# Mutations in a nanobody designed against a DUF3791 domain-containing protein

The target, a DUF3791 domain-containing protein from Bacteroidaceae: MDKQIRDIAYFISFCIEQYMNEKGIDENQVISIFSEHNILDYLNEHYEVLHTQSRQWLIAEIDEIINKSKKQ

The starting nanobody, numbered sequentially along its chain: QVKLEESGGGLVQAGRSLRLSCAASEHTFSDHVLGWFRQAPGKERESVAVIGFHGVFTSYADSVKGRFTISRDNAKKTLYLQMNSLKPEDTAVYYCAAGDRELDRYASWGQGTQVTVSS

Here is the predicted structure of the unmutated complex.
Amino acid sequence: MDKQIRDIAYFISFCIEQYMNEKGIDENQVISIFSEHNILDYLNEHYEVLHTQSRQWLIAEIDEIINKSKKQ
Amino acid sequence: QVKLEESGGGLVQAGRSLRLSCAASEHTFSDHVLGWFRQAPGKERESVAVIGFHGVFTSYADSVKGRFTISRDNAKKTLYLQMNSLKPEDTAVYYCAAGDRELDRYASWGQGTQVTVSS
Repeated sequence: MDKQIRDIAYFISFCIEQYMNEKGIDENQVISIFSEHNILDYLNEHYEVLHTQSRQWLIAEIDEIINKSKKQ
Repeated sequence: QVKLEESGGGLVQAGRSLRLSCAASEHTFSDHVLGWFRQAPGKERESVAVIGFHGVFTSYADSVKGRFTISRDNAKKTLYLQMNSLKPEDTAVYYCAAGDRELDRYASWGQGTQVTVSS
């Protein structure tokens, strides 16, 4: 329980930092984007599959979720 | 090592609120997953809340969801626990802790602060 939660916390922190670096935007901007598109819930819910993926794959996946949520 | 010190505990009536603080003296405070734990007499220490580096990922024990809020201020090197709608079963010694990724556990612990909730 505690280990899994700590690992998820670490993973989400990693995703925030990598997205900041990839997009060249600050922490508050990434947090706002992730909140708007429910990215934090997605990363938590699918941790077991997602944490094994590469940085490049994760960024592309996050971008895809954001793009899908914009389409009507 | 991260040195941690809790404060803000005390005796409060059920239904009231209390805010715990945990001060750190280490400049690498922002590099740790942090948590609040509690231990009632004769019981095992249990996790209450966890917060990630950026302060957005949080997780709570079911028994405190909706009543307790964990937060952190990395500039002040301080972790907080806002405890609302306190119940007698919340009576415990509360500890803050910092995770250590290399050891894969919570490796730094405060000395604890007593919270007593009277009915």

All structures and effects described here were computed rather than measured.

## R to S at position 105 and Y to D at position 106

This pair of CDR3 mutations was predicted to bind worse than the starting design. The binder's Y106 had rested against target R6, which R105 only grazed. The variant could not be placed reliably on the target, so the cause remained unclear, and it was discarded.

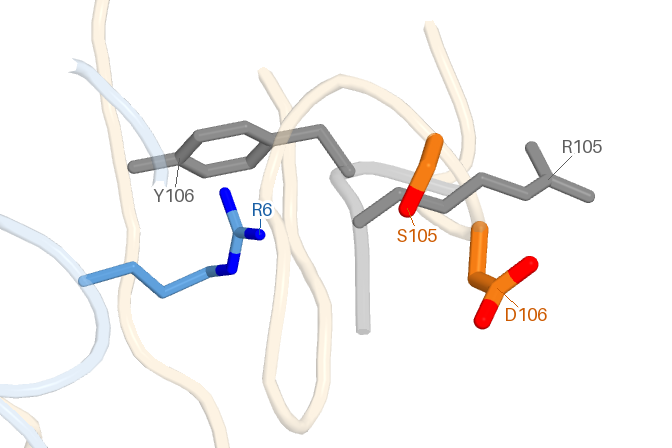
R to S at 105 and Y to D at 106, overlaid on the parent's pose near target R6, with old side chains gray, new ones orange and target residues blue. Only one of the repeated predictions is pictured each time, with dashes for its possible hydrogen bonds; some don't hold up in repeat predictions, and the text doesn't count them.

## G to D at position 99

Aspartate at this CDR3 position was favored by the calculation. The glycine had made no consistent contact, whereas D99 lay against target R6 and Y10, forming a salt bridge with the first and a hydrogen bond with the second. A carboxylate suits a cation and a hydroxyl side by side, which probably explained the gain. This variant became the parent.

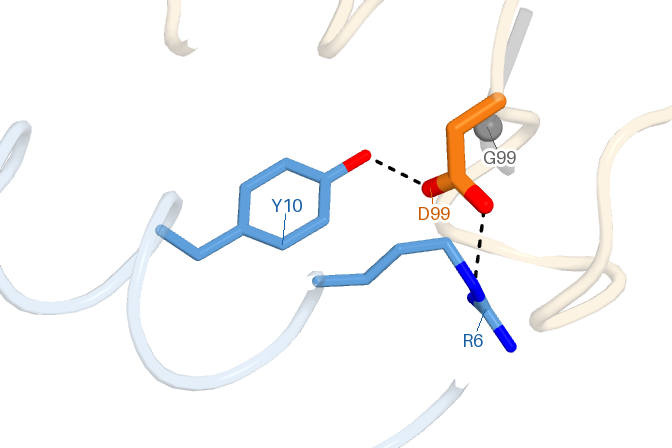
G to D at 99, with target R6 and Y10.

## V to K at position 33 and F to V at position 53

The calculation strongly disfavored these mutations in CDR1 and CDR2. In the parent, V33 had touched target A9 and Y10, and F53 had touched target Y10 and S13. A long, charged lysine may have fitted poorly in the valine's place, but no reliable pose emerged and neither mutation could be singled out. The parent was retained.

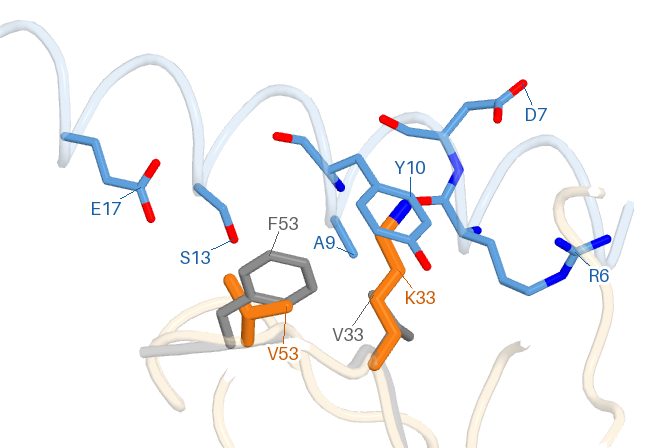
V to K at 33 and F to V at 53, overlaid on the parent's pose with target R6, D7, A9, Y10, S13 and E17.

## D to N at position 99 and D to R at position 104

Replacing both CDR3 aspartates gave a design predicted to bind far worse, and it was dropped. Both had formed salt bridges with target R6, and D104 another with target K3. The variant's pose was uncertain, but removing two negative charges and adding a positive one plausibly made the loop a poor match for this basic patch.

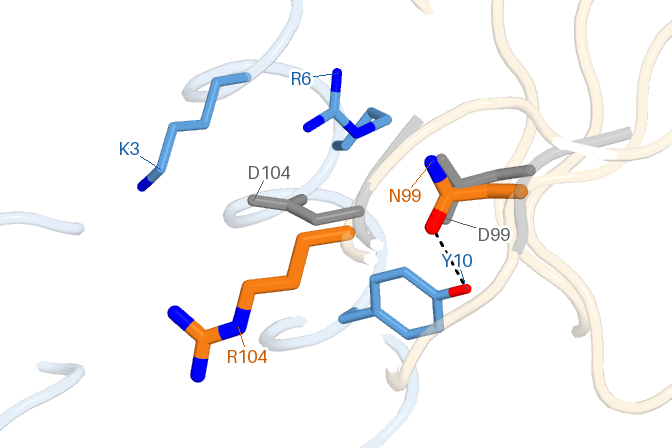
D to N at 99 and D to R at 104, with target K3, R6 and Y10.

## F to G at position 53 and Y to W at position 106

With glycine in CDR2 and tryptophan in CDR3, the nanobody was predicted to bind far better. W106 kept the tyrosine's contact with target R6 and added a hydrogen bond to target D2. An indole offers both a broad face for an arginine and an NH donor for a carboxylate.

G53 gave up the phenylalanine's packing on target Y10 and S13, only brushing the latter, while the binder's S59 regained a contact with target I5. The gain could not be divided between the two mutations, and both passed into the new parent.

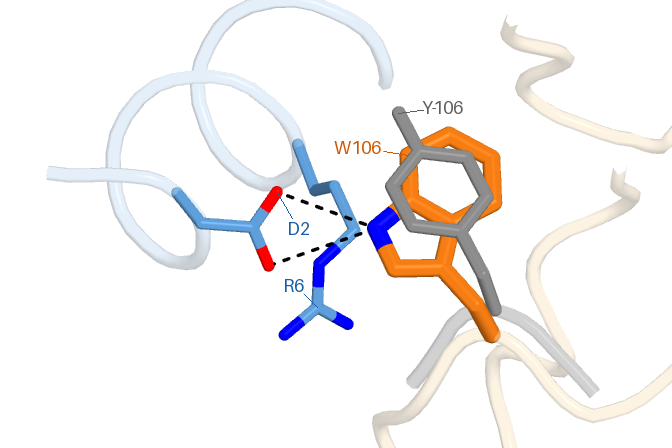
Y to W at 106, with target D2 and R6.

## S to G at position 59 and R to K at position 101

This step was disfavored by the calculation and was not kept. In CDR3, K101 lay against target Y10 as the arginine had, but in CDR2, G59 lost the serine's contact with target I5. That loss was the more visible explanation, although the lysine may also have contributed.

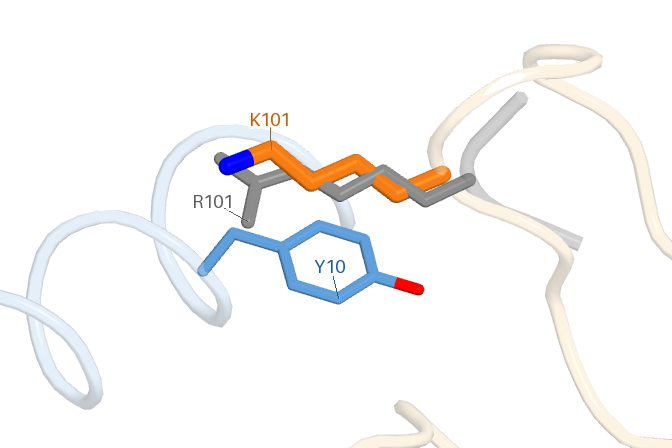
R to K at 101, with target Y10.

## F to I at position 57

Isoleucine at this CDR2 position was predicted to bind much worse, so the phenylalanine stayed. Its ring had covered target I5, I8, A9 and I12, a hydrophobic stretch of helix, of which I57 reached only A9 and I12. The binder's V33 also lost target A9, and its D104 lost a backbone hydrogen bond with target R6. The smaller side chain seemed to unsettle the wider interface.

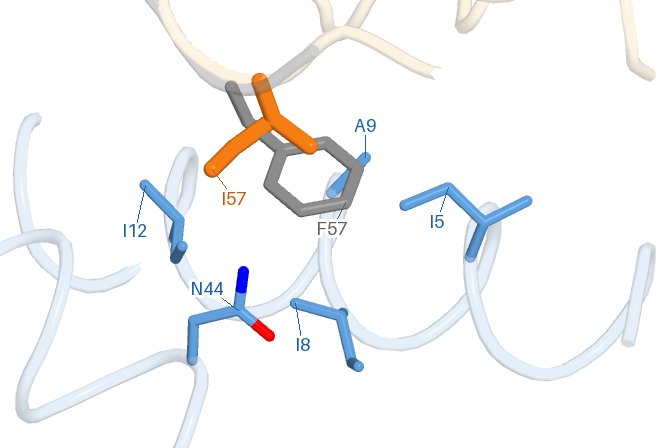
F to I at 57, with target I5, I8, A9, I12 and N44.

## G to S at position 52 and D to L at position 99

These mutations in CDR2 and CDR3 were heavily disfavored and were set aside. L99 still touched target R6 but could form neither the salt bridge nor the hydrogen bond to target Y10, a likely source of the penalty. S52 made fuller contact with target A9 than glycine had, and the binder's G53 gained a backbone hydrogen bond with target S13. The binder's D31, however, came close to the like-charged target E17, so the leucine may not have been the only cause.

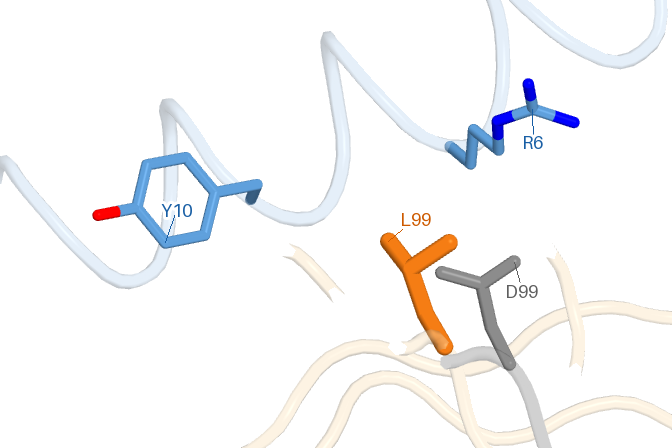
D to L at 99, with target R6 and Y10.

## R to Y at position 101

Tyrosine at this CDR3 position was predicted to bind about as well as arginine. Both lay against target Y10, suggesting that this contact did not require a positive charge. The parent kept R101.

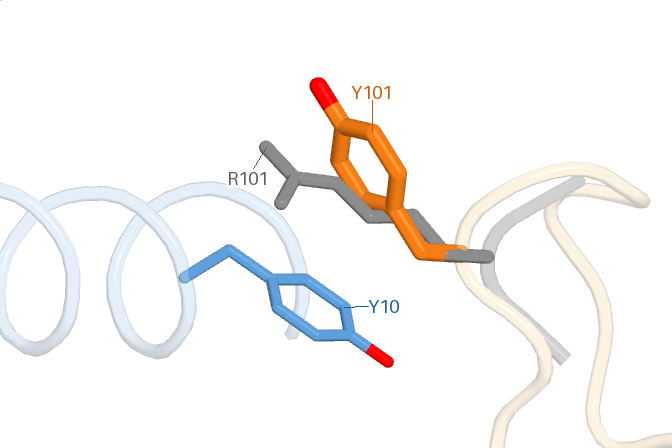
R to Y at 101, with target Y10.

## F to L at position 57 and R to Y at position 101

Together, the leucine and tyrosine were predicted to bind far worse and were rejected. Y101 again touched target Y10 and had been neutral alone, which pointed to the leucine. L57 reached target I8, A9 and I12 but missed I5, and the binder's V33 and D104 lost the same contacts as with isoleucine. Hydrophobicity alone was apparently insufficient without the reach of the ring.

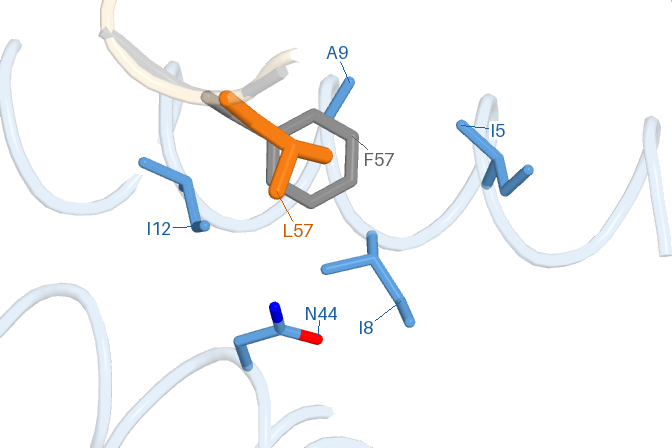
F to L at 57, with target I5, I8, A9, I12 and N44.

## W to E at position 106

Glutamate here in CDR3 was strongly disfavored, and the parent stood. E106 lost the tryptophan's contacts with target D2 and R6, instead touching target M1 and hydrogen bonding to its backbone. M1 also settled against the binder's V33, F37 and V50. These new contacts evidently did not compensate, and an acid near target R6 did not guarantee a salt bridge.

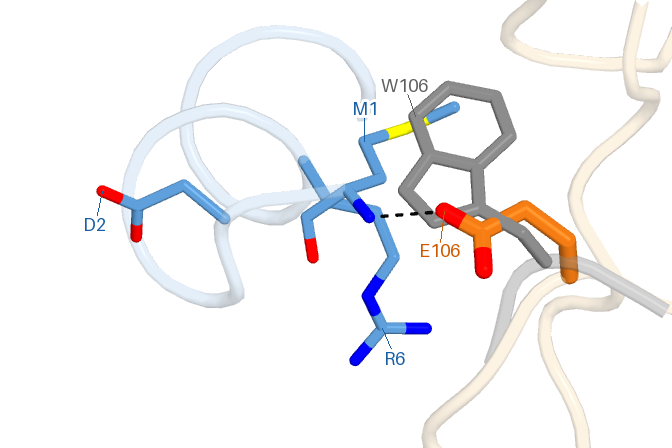
W to E at 106, with target M1, D2 and R6.

## D to E at positions 99 and 104

Lengthening both CDR3 acids gave a variant predicted to bind worse, which was not carried forward. E99 kept the salt bridge with target R6 but lost target Y10. E104 kept the bridge to target K3 and the backbone hydrogen bond with R6, but lost its bridge to R6. The binder's R101 gained a salt bridge with target D7 while approaching the like-charged R6. Since charge was conserved, the longer side chains probably fitted this network less well.

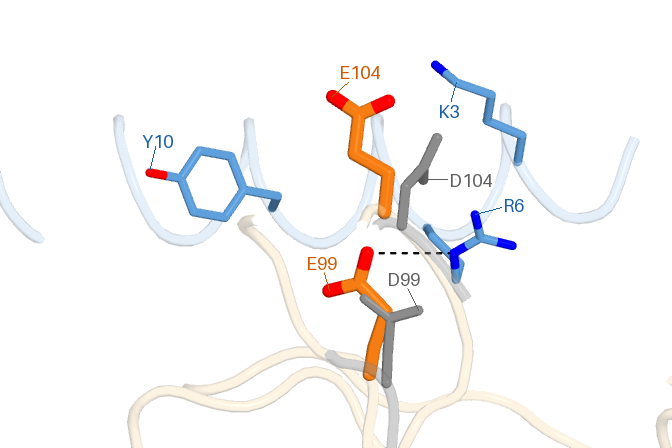
D to E at 99 and 104, with target K3, R6 and Y10.

## D to A at position 104

The calculation disfavored alanine at this CDR3 position. A104 preserved the backbone hydrogen bond with target R6 but lost the salt bridges to target K3 and R6. Those bridges appeared to outweigh any repulsion between the aspartate and nearby target D7, and D104 was retained.

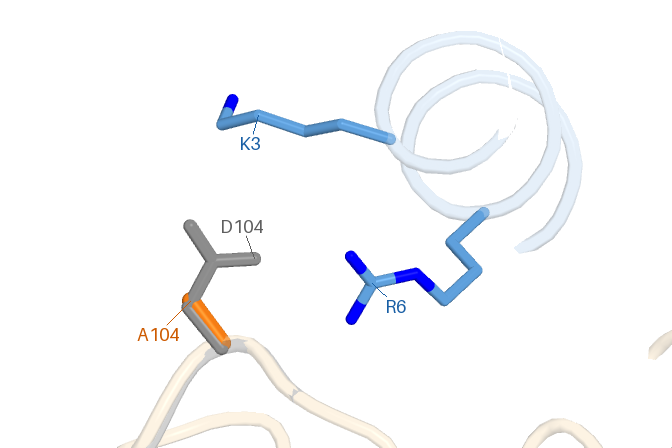
D to A at 104, with target K3 and R6.

## W to Q at position 106

The glutamine variant was predicted to bind much worse and was discarded. Although glutamine can donate hydrogen bonds, Q106 made no lasting target contact. The binder's D104 also lost its salt bridge to target K3 and its backbone hydrogen bond with target R6, suggesting that the tryptophan had helped to seat CDR3. New contacts of the binder's V33 and F37 with target M1, and a backbone hydrogen bond between V33 and target Y10, did not offset this.

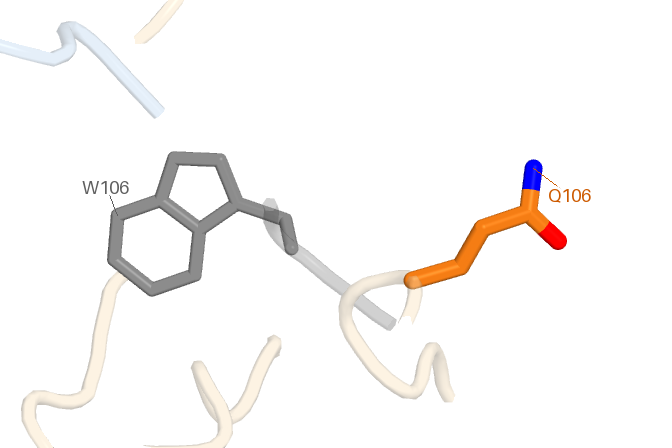
W to Q at 106, with the parent overlaid on the new pose and no target residue near enough to be drawn.

## W to L at position 106

Leucine in place of the tryptophan was disfavored by the calculation. L106 left target D2 and R6 and joined the binder's F37 and V50 against target M1. Hydrophobic packing there may have made the penalty smaller than with glutamate or glutamine, but the parent kept W106.

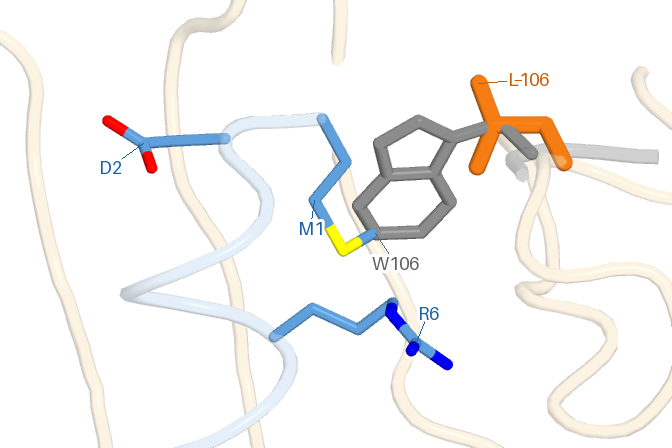
W to L at 106, with target M1, D2 and R6.

## V to W at position 56

Tryptophan at this CDR2 position was predicted to bind worse and was not adopted. It kept the valine's contacts with target I31 and L40, added target I12, I16, F34 and I39, and hydrogen bonded to target S35. The binder's F57 gained target L40, while its S59 lost target I5. The contacts did not readily explain the result, though the bulky ring may have shifted the loop.

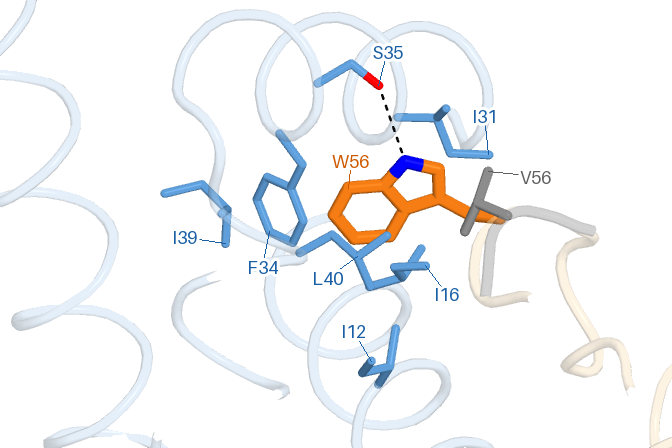
V to W at 56, with target I12, I16, I31, F34, S35, I39 and L40.

## The final design and the preferences of the target

The best design carried G to D at position 99, F to G at position 53 and Y to W at position 106. It had a confidently modelled interface and was predicted to bind far better than the starting nanobody.

Its sequence: QVKLEESGGGLVQAGRSLRLSCAASEHTFSDHVLGWFRQAPGKERESVAVIGGHGVFTSYADSVKGRFTISRDNAKKTLYLQMNSLKPEDTAVYYCAADDRELDRWASWGQGTQVTVSS

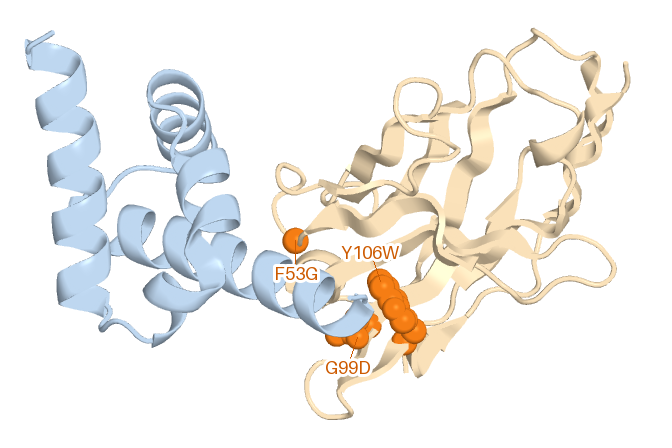
The final complex, with the target pale blue, the binder pale orange and the mutated side chains as orange spheres.

The predictions favored a CDR3 organized around target R6. This meant short acids at binder positions 99 and 104, which also engaged target Y10 and K3 respectively, and a tryptophan at 106 that lay against R6 and hydrogen bonded to target D2. In CDR2 they favored phenylalanine at 57, spanning target I5, I8, A9 and I12, and valine over tryptophan at 56. Binder position 101 accepted arginine or tyrosine, and 53 needed no large side chain, at least alongside W106.

The binder's H54, hydrogen bonded to target E17 and E27, and its V50, against target I5, were never varied. Its V33 and S59 also contacted the target but were changed only in disfavored pairs. The calculations argued against removing or lengthening the two acids, replacing the rings at 57 and 106 with non-aromatic side chains, and adding bulk at 56 merely to touch more of the target.